The binder, a nanobody, covered a surface of an alphaproteobacterial PqqD family protein where a stretch of β-strand lay beside helices, offering exposed backbone, hydrophobic side chains and several acidic groups. All structures and binding effects described here were inferred by computation, not observed in experiments.

Target sequence: MLDLSTVVKKSAAQVSCVLNEEVAVLNVERALYFGLQGVGAFVWDRLEEPSTVAALCDAVLEEFDVPPEVCRRDVMAFLDSLSEAGLVDFVSA

Starting nanobody sequence: QVQLVESGGGLVQTGGSLRLSCAASGRTSSINIIGWFRQAPGKEREFVSSILQAFGATFYANSVKGRFTISRDNAKNTVYLQMNSLKAEDTAVYYCAALLRRGVDPFEPENYDYWGQGTQVTVSS

Co-folded model of the target and the binder:
């Protein structure tokens, strides 16, 4: 279950690279291409090391001018979608 | 409730372009993902592209990567699919769909809650 203490890490089943300020992520099992820019690319970059949901939200709030409640909602929804796409794993801290 | 209306389909030659529109109305703030699916004659409906409410993140099937671009105009509650370098295999009925729930597979059409009527795209040589 996703909450602020959940640790998120990139899945072993993805490969990614940076193209023209966008992050391209490929899920090798599903033949799906995933494109990220802006806040999404920023969050993806912060996952080079496993990070808690809280730490990701704090990093977004520090870098972007967004209300805290919007940040938490959107970061959690985004991470759920990445997990369903097989791009990240959730682990207990 | 959410209503979706597609437009912009038509007949185009190989190498040509079309832009599809998906106009959303109703309780649009509840939408998590808007996706495009397509169905060719005799085939199952397949994922094409989607855009998340969160951060405007986008997904593409590998078969359309680099040729199709999904975008959103929040002021008009409209999602667009720009289709370039069209090929005969892109011929299909294109459907816009809305997924409201989190935590379900967004690439499976049966998980989507609301669907448009579809718009025909035909690519000829």
């Amino acid at each position: 279950m996703l909450d602020l203490s959940t640790v998120v890490k990139k899945s072993a089943a993805q490969v990614s690279c940076v193209l023209n300020e966008e992050v391209a992520v490929l899920n090798v099992e599903r033949a799906l291409y995933f494109g990220l820019q802006g806040v999404g690319a920023f969050v993806w970059d912060r996952l080079e090391e496993p990070s808690t949901v809280a730490a990701l939200c704090d990093a977004v709030l520090e870098e972007f001018d967004v209300p805290p409640e919007v940040c938490r909602r959107d970061v959690m929804a985004f991470l759920d979608s990445l997990s369903e796409a097989g791009l990240v794993d959730f682990v207990s801290a | 409730q959410v209503q979706l209306v597609e437009s912009g389909g038509g007949l185009v030659q190989t190498g040509g372009s079309l832009r599809l529109s998906c106009a959303a109305s109703g309780r649009t703030s509840s939408i998590n993902i808007i996706g495009w699916f397509r169905q060719a004659p005799g085939k199952e409906r397949e994922f094409v592209s989607s855009i998340l409410q969160a951060f405007g993140a986008t997904f593409y099937a590998n078969s359309v990567k680099g040729r199709f671009t999904i975008s959103r105009d929040n002021a008009k509650n409209t999602v667009y699919l720009q289709m370039n370098s069209l090929k005969a295999e892109d011929t299909a009925v294109y459907y816009c769909a809305a997924l409201l729930r989190r935590g379900v597979d967004p690439f499976e059409p049966e998980n989507y809650d609301y669907w448009g009527q579809g718009t025909q795209v035909t690519v000829s040589s």

Residues were numbered sequentially along each chain, without an antibody numbering scheme. Initially, the binder's CDR2 and adjoining framework ran along target A31 to G35, CDR2 also reached the helices around target V39 and F78, and CDR3 met target R30, D80 and E84. Each mutant was made from, and compared with, the working design, meaning the best one so far. All substitutions were in the binder.

## Mutant 1: I33Y

When I33Y was made, the binder was predicted to bind worse. In CDR1, isoleucine had only grazed target S81. The larger tyrosine rested against it but formed no hydrogen bond, and binder A54 lost contact with target F78, suggesting that the ring disturbed CDR2. The substitution was not kept.

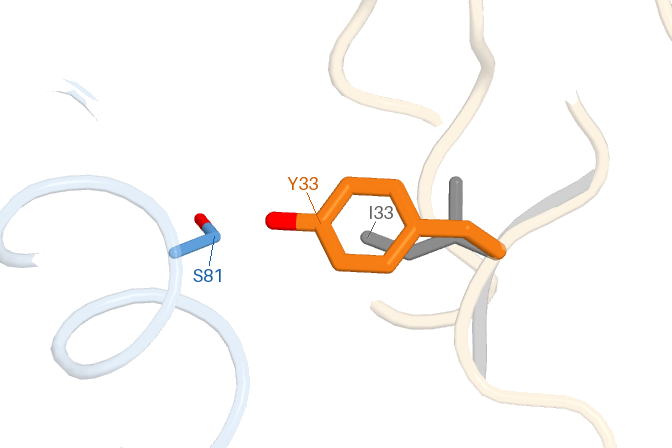
I33Y beside target S81, with the old side chain in gray, the new one in orange and target residues in blue. Here and below, any dashes link polar atoms that lie close in one sampled model; only those that persist from model to model count as bonds in the text.

## Mutant 2: T58Q

The modelled grip of the T58Q mutant neither tightened nor loosened. This CDR2 position paired backbone to backbone with target G35. Glutamine preserved that pairing while giving up threonine's additional hydrogen bond to G35, which therefore seemed dispensable. The working design was unchanged.

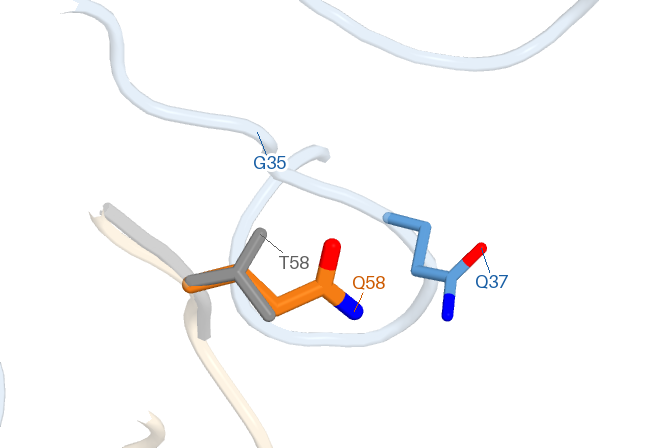
T58Q with target G35 and Q37.

## Mutant 3: F59E

F59E greatly weakened predicted affinity. The CDR2 phenylalanine had lain against target F34 and A85, whereas the mutant could not be placed reliably on the target. A carboxylate was probably a poor substitute on this nonpolar patch, and F59 was retained.

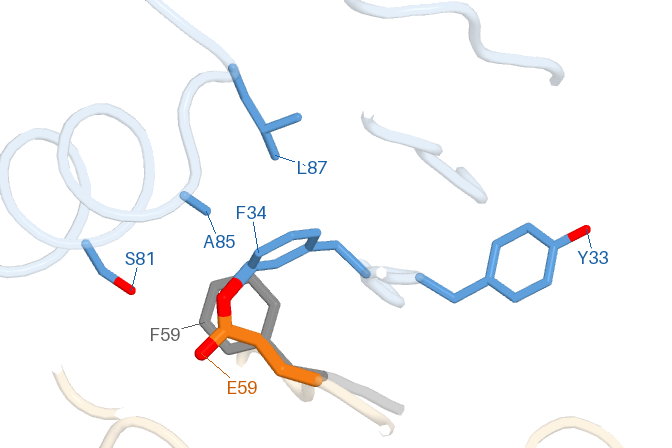
F59E with target Y33, F34, S81, A85 and L87.

## Mutant 4: A57G/T58Q

Computed binding after A57G/T58Q moved upward. In CDR2, alanine had contacted target F34 and F78, while glycine only brushed target F34, G35 and L36. Q58 kept the backbone bond to G35. Binder L52 gained contact with target F34 and binder R102 with target D80, although binder Y60 lost its packing against target Y33.

Because T58Q alone had been neutral, glycine probably drove the gain, alone or in concert with glutamine, perhaps by letting the loop settle differently. This mutant became the working design.

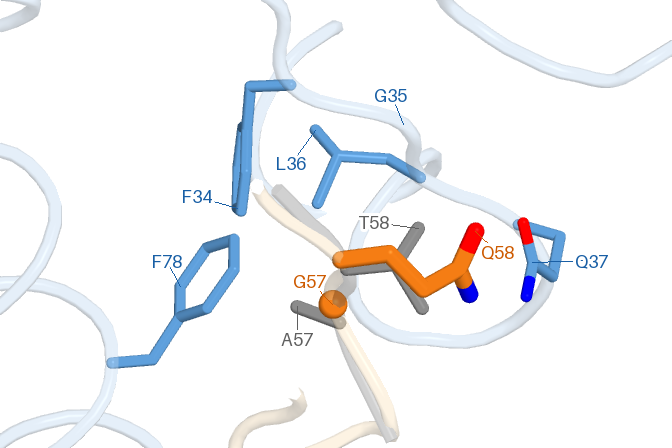
A57G/T58Q with target F34, G35, L36, Q37 and F78.

## Mutant 5: G103R

In the presence of G103R, predicted binding appeared unaffected. The CDR3 glycine had skimmed target D80 and E84. Arginine formed a salt bridge with D80 and touched target M1, and binder Y60 regained target Y33. However, binder R102 lost its packing against D80, so the arginines may have competed for one partner. G103R was not adopted.

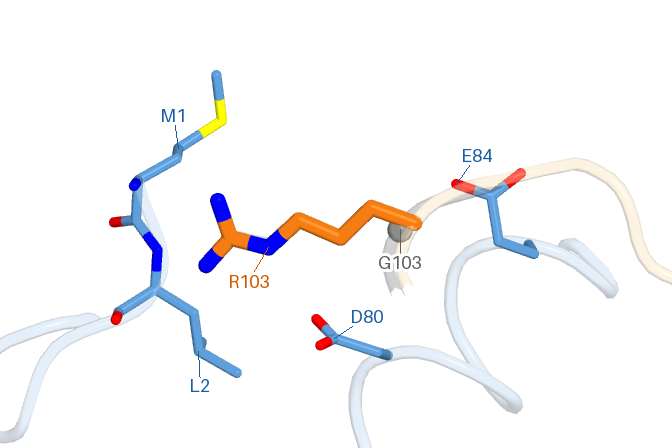
G103R with target M1, L2, D80 and E84.

## Mutant 6: I33P/F59D

With I33P/F59D, the binder was expected to bind far worse. No dependable binding arrangement emerged to replace the light touch of I33 on target S81 or the packing of F59 against target F34 and A85. The aspartate echoed F59E, but proline might also have distorted CDR1, and the effects were not separated. Both were discarded.

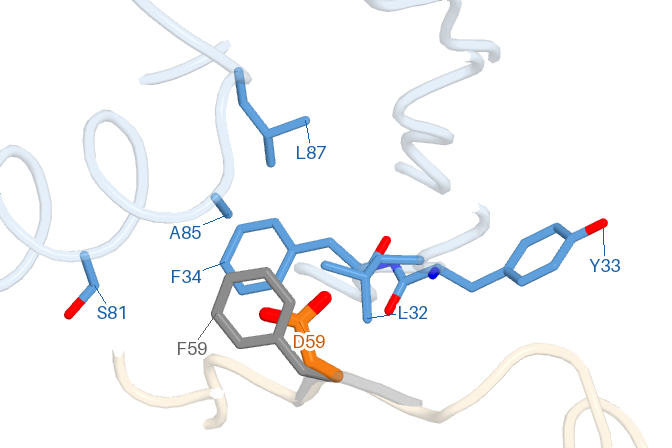
F59D, overlaid on the earlier design's pose, with target L32, Y33, F34, S81, A85 and L87.

## Mutant 7: F55K

The predicted grip of the F55K mutant loosened sharply. In CDR2, F55 had occupied a largely nonpolar site between helices, lined by target V39, G40, D74, V75 and F78. With lysine, the model could not dock the binder convincingly. Even with D74 nearby, a flexible charged chain apparently could not replace the ring, and F55 stayed.

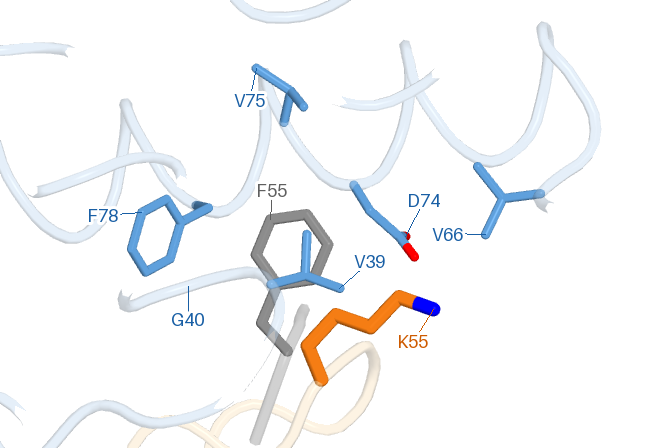
F55K, superimposed on the earlier design's pose, with target V39, G40, V66, D74, V75 and F78.

## Mutant 8: F55I

F55I also reduced computed affinity by a large margin. Isoleucine still touched target V39, D74, V75 and F78 but no longer reached G40, and binder L52 took over from A54 in contacting F78. Hydrophobicity alone thus seemed insufficient at a site that suited a broad, flat ring. The substitution was rejected.

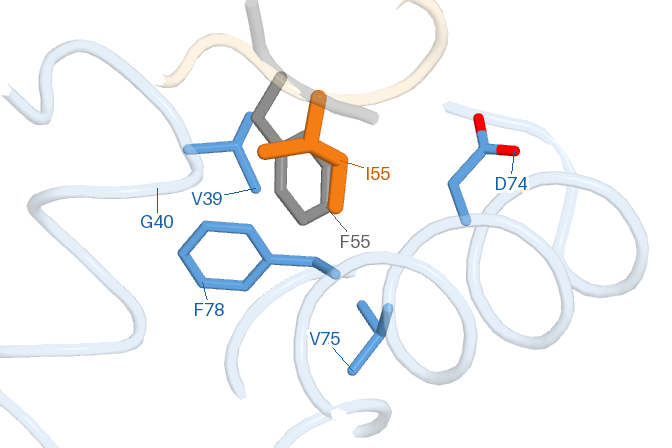
F55I with target V39, G40, D74, V75 and F78.

## Mutant 9: Q58S

According to the model, binding after Q58S moved downward. Serine kept the backbone bond to target G35, while binder L52 gained target F78 and binder R102 lost its packing against target D80. These shifts did not clearly explain the decline, but the side chain seemed to matter next to G57. Q58 was retained.

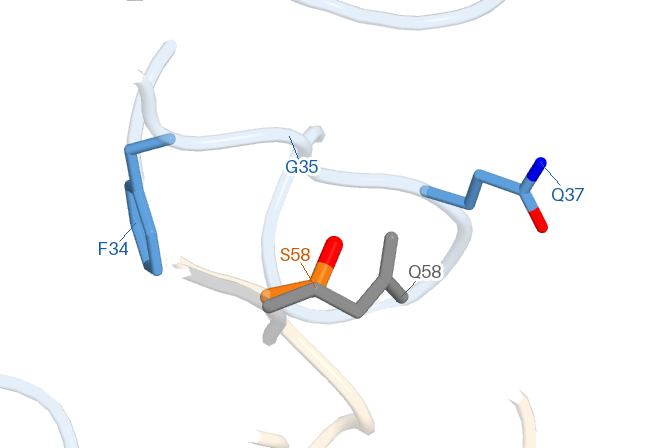
Q58S with target F34, G35 and Q37.

## Mutant 10: P106D

With P106D present, modelled binding appeared unchanged. The CDR3 proline had leaned on target E84, whereas aspartate made only glancing contact with S81 and E84. The proline's packing therefore probably contributed little. The working design stayed as it was.

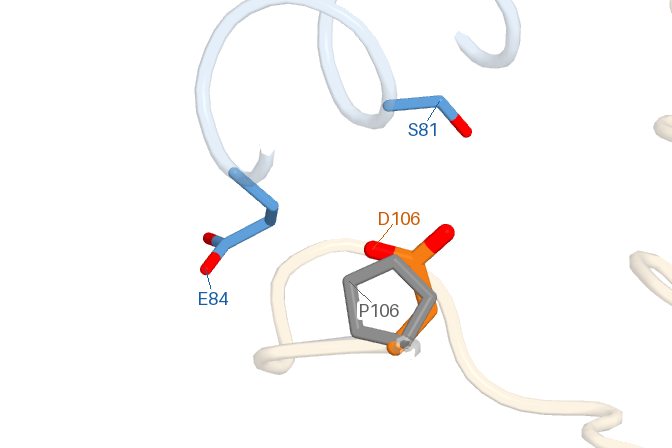
P106D with target S81 and E84.

## Mutant 11: L52F

Once L52F was introduced, the binder was predicted to bind less well. The CDR2 leucine had touched target F34 and S81, but phenylalanine kept only S81. Binder A54 also lost target F78, and binder R102 lost target M76, suggesting that the ring displaced its neighbours. It was not carried forward.

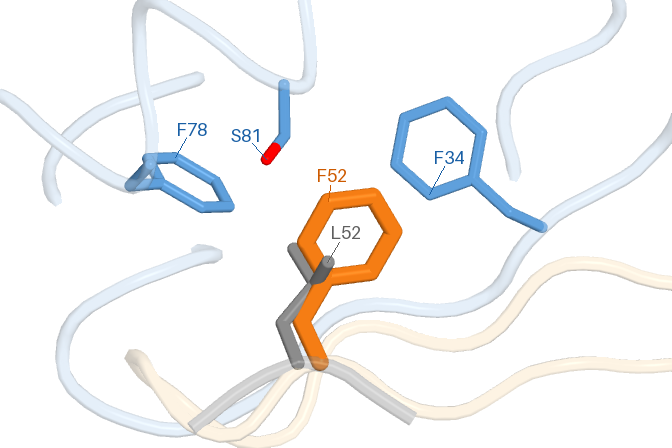
L52F with target F34, F78 and S81.

## Mutant 12: L52M

The computed grip of the L52M mutant loosened. Methionine preserved leucine's contacts with target F34 and S81 and added F78, so the contacts did not account for the decline. More nonpolar contact was not in itself an advantage here, and the substitution was dropped.

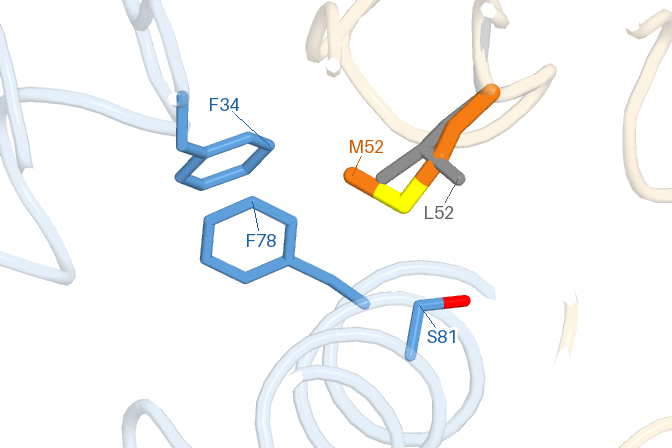
L52M with target F34, F78 and S81.

## Mutant 13: F59V

F59V strongly weakened predicted affinity. Valine kept target F34 and touched L32 but lost A85. Binder L52 shifted from target F34 to F78 and binder F107 gained F34, while binder A54 lost F78 and F55 lost target G40. The small side chain probably left a gap that unsettled the surrounding packing. Phenylalanine was kept.

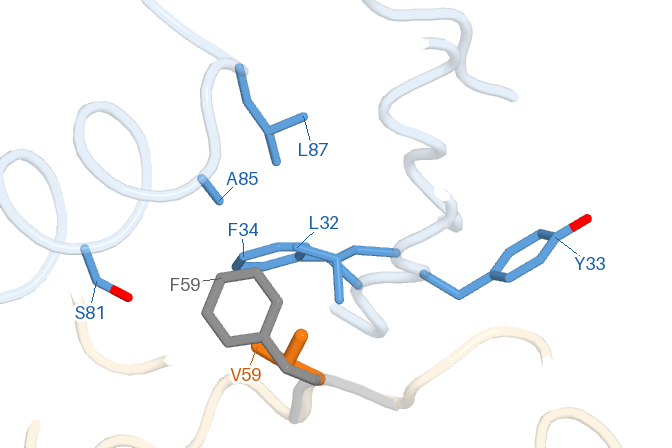
F59V with target L32, Y33, F34, S81, A85 and L87.

## Mutant 14: L52E

In the model, binding after L52E moved upward. Glutamate lay against target F78 and S81, giving up leucine's contact with F34, and formed no new hydrogen bond or salt bridge with the target. The contacts left the gain unexplained, although a polar tip may have suited the neighbourhood of S81 better than leucine, phenylalanine or methionine. L52E joined A57G/T58Q in the working design.

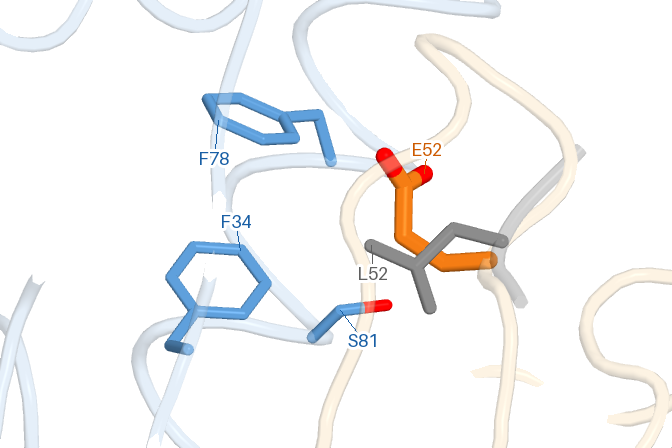
L52E with target F34, F78 and S81.

## Mutant 15: I33Y

In the presence of I33Y, now alongside E52, G57 and Q58, predicted binding appeared enhanced. Where isoleucine had grazed target S81, tyrosine packed against it and hydrogen-bonded to its backbone and to target E84. Binder R102 gained a hydrogen bond to S81 and a salt bridge with E84, and binder A54 replaced it in packing against target A77.

The same substitution had been unfavorable in the starting design, so the intervening changes presumably allowed tyrosine to join this polar network. It was added to the working design.

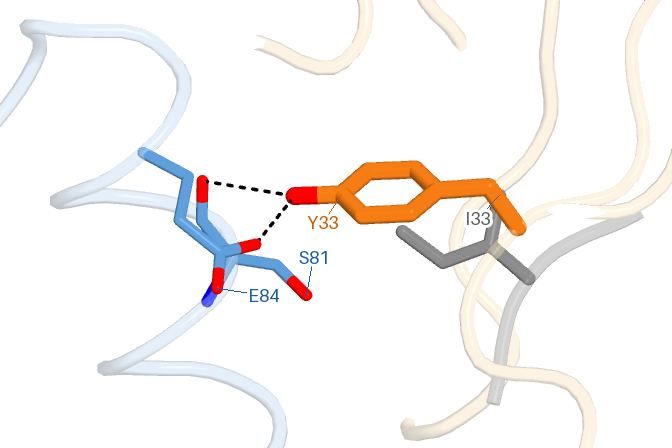
I33Y with target S81 and E84.

## Mutant 16: R102Y/G103L

When R102Y/G103L was made in CDR3, the binder was expected to bind far worse, and its position on the target became uncertain. R102 had hydrogen-bonded to target S81 and the A77 backbone, lain against D80 and formed a salt bridge with E84, which also bonded to the backbone of binder G103. Losing the positive charge was a plausible cause, although leucine could have contributed. Neither substitution was kept.

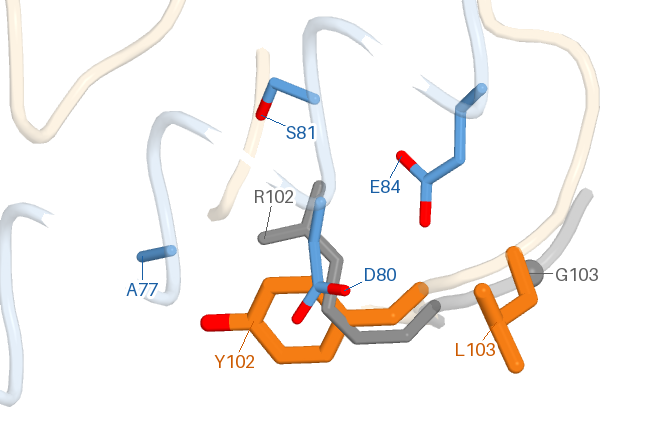
R102Y/G103L, overlaid on the earlier design's pose, with target A77, D80, S81 and E84.

## Mutant 17: G103S/V104D

The modelled grip of the G103S/V104D mutant was essentially the same. Serine preserved glycine's backbone hydrogen bond to target E84, and aspartate, like valine, scarcely reached that residue. Neither CDR3 side chain appeared to contribute much, and the pair was not adopted.

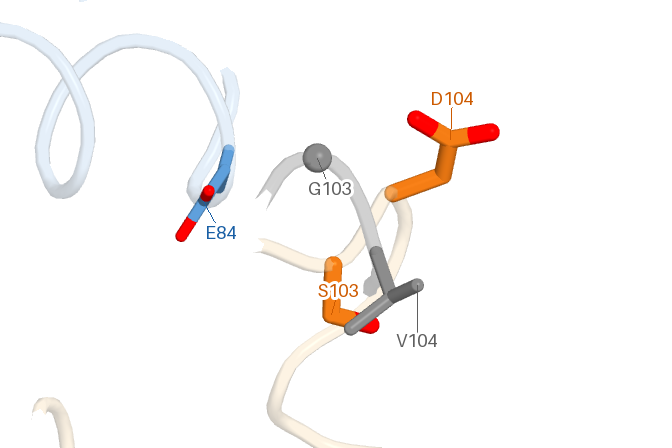
G103S/V104D with target E84.

## Mutant 18: R102Y/P106Y

R102Y/P106Y severely weakened predicted affinity, and no credible complex was obtained. It removed both the arginine's polar network and the proline resting on target E84. Since P106D had been tolerated and both R102Y mutants fared badly, the arginine's loss was the likelier cause, though R102Y was never tested alone. The pair was discarded.

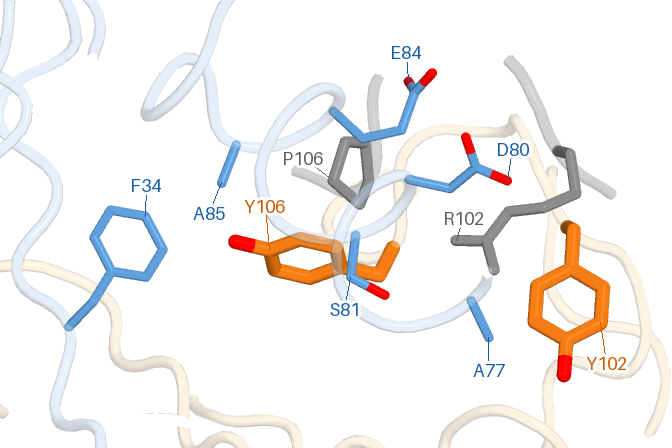
R102Y/P106Y, superimposed on the earlier design's pose, with target F34, A77, D80, S81, E84 and A85.

## Final design and target preferences

The best design was mutant 15, carrying I33Y/L52E/A57G/T58Q. It was predicted to bind far better than the starting nanobody, with a confidently modelled interface.

Final sequence: QVQLVESGGGLVQTGGSLRLSCAASGRTSSINYIGWFRQAPGKEREFVSSIEQAFGGQFYANSVKGRFTISRDNAKNTVYLQMNSLKAEDTAVYYCAALLRRGVDPFEPENYDYWGQGTQVTVSS

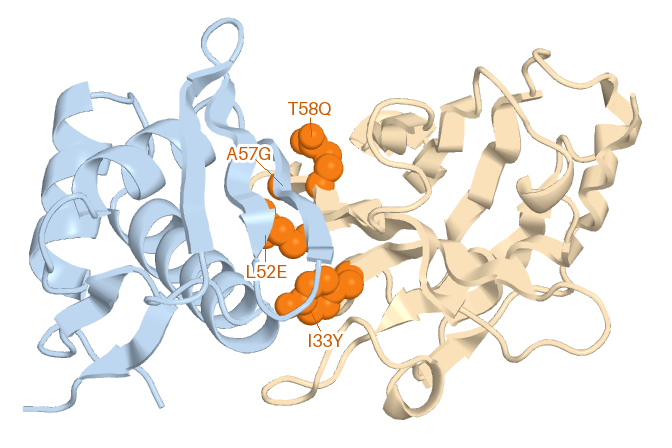
The final complex, with the target in pale blue, the binder in pale orange and side chains that differ from the start as orange spheres.

The predictions favored aromatic rings at binder positions 55, between the target's helices, and 59, against target F34 and A85. Along the strand, binder Q58 and Y60 paired with the backbone of target G35 and Y33, and Q58 also bonded to target Q37. Glycine at 57 with glutamine at 58 was preferred, as was glutamate at 52. Binder F47 and F107 covered target L32 and binder D105 paired with target R30, although these positions were never varied.

Around target S81 and E84, the predictions favored hydrogen-bond donors: arginine at binder position 102 and, once CDR2 had been altered, tyrosine at 33. Positions 103, 104 and 106 tolerated the polar replacements tried, without gain. They argued against charged or smaller aliphatic residues at 55 and 59, phenylalanine or methionine at 52, serine at 58 and, less certainly, the loss of R102.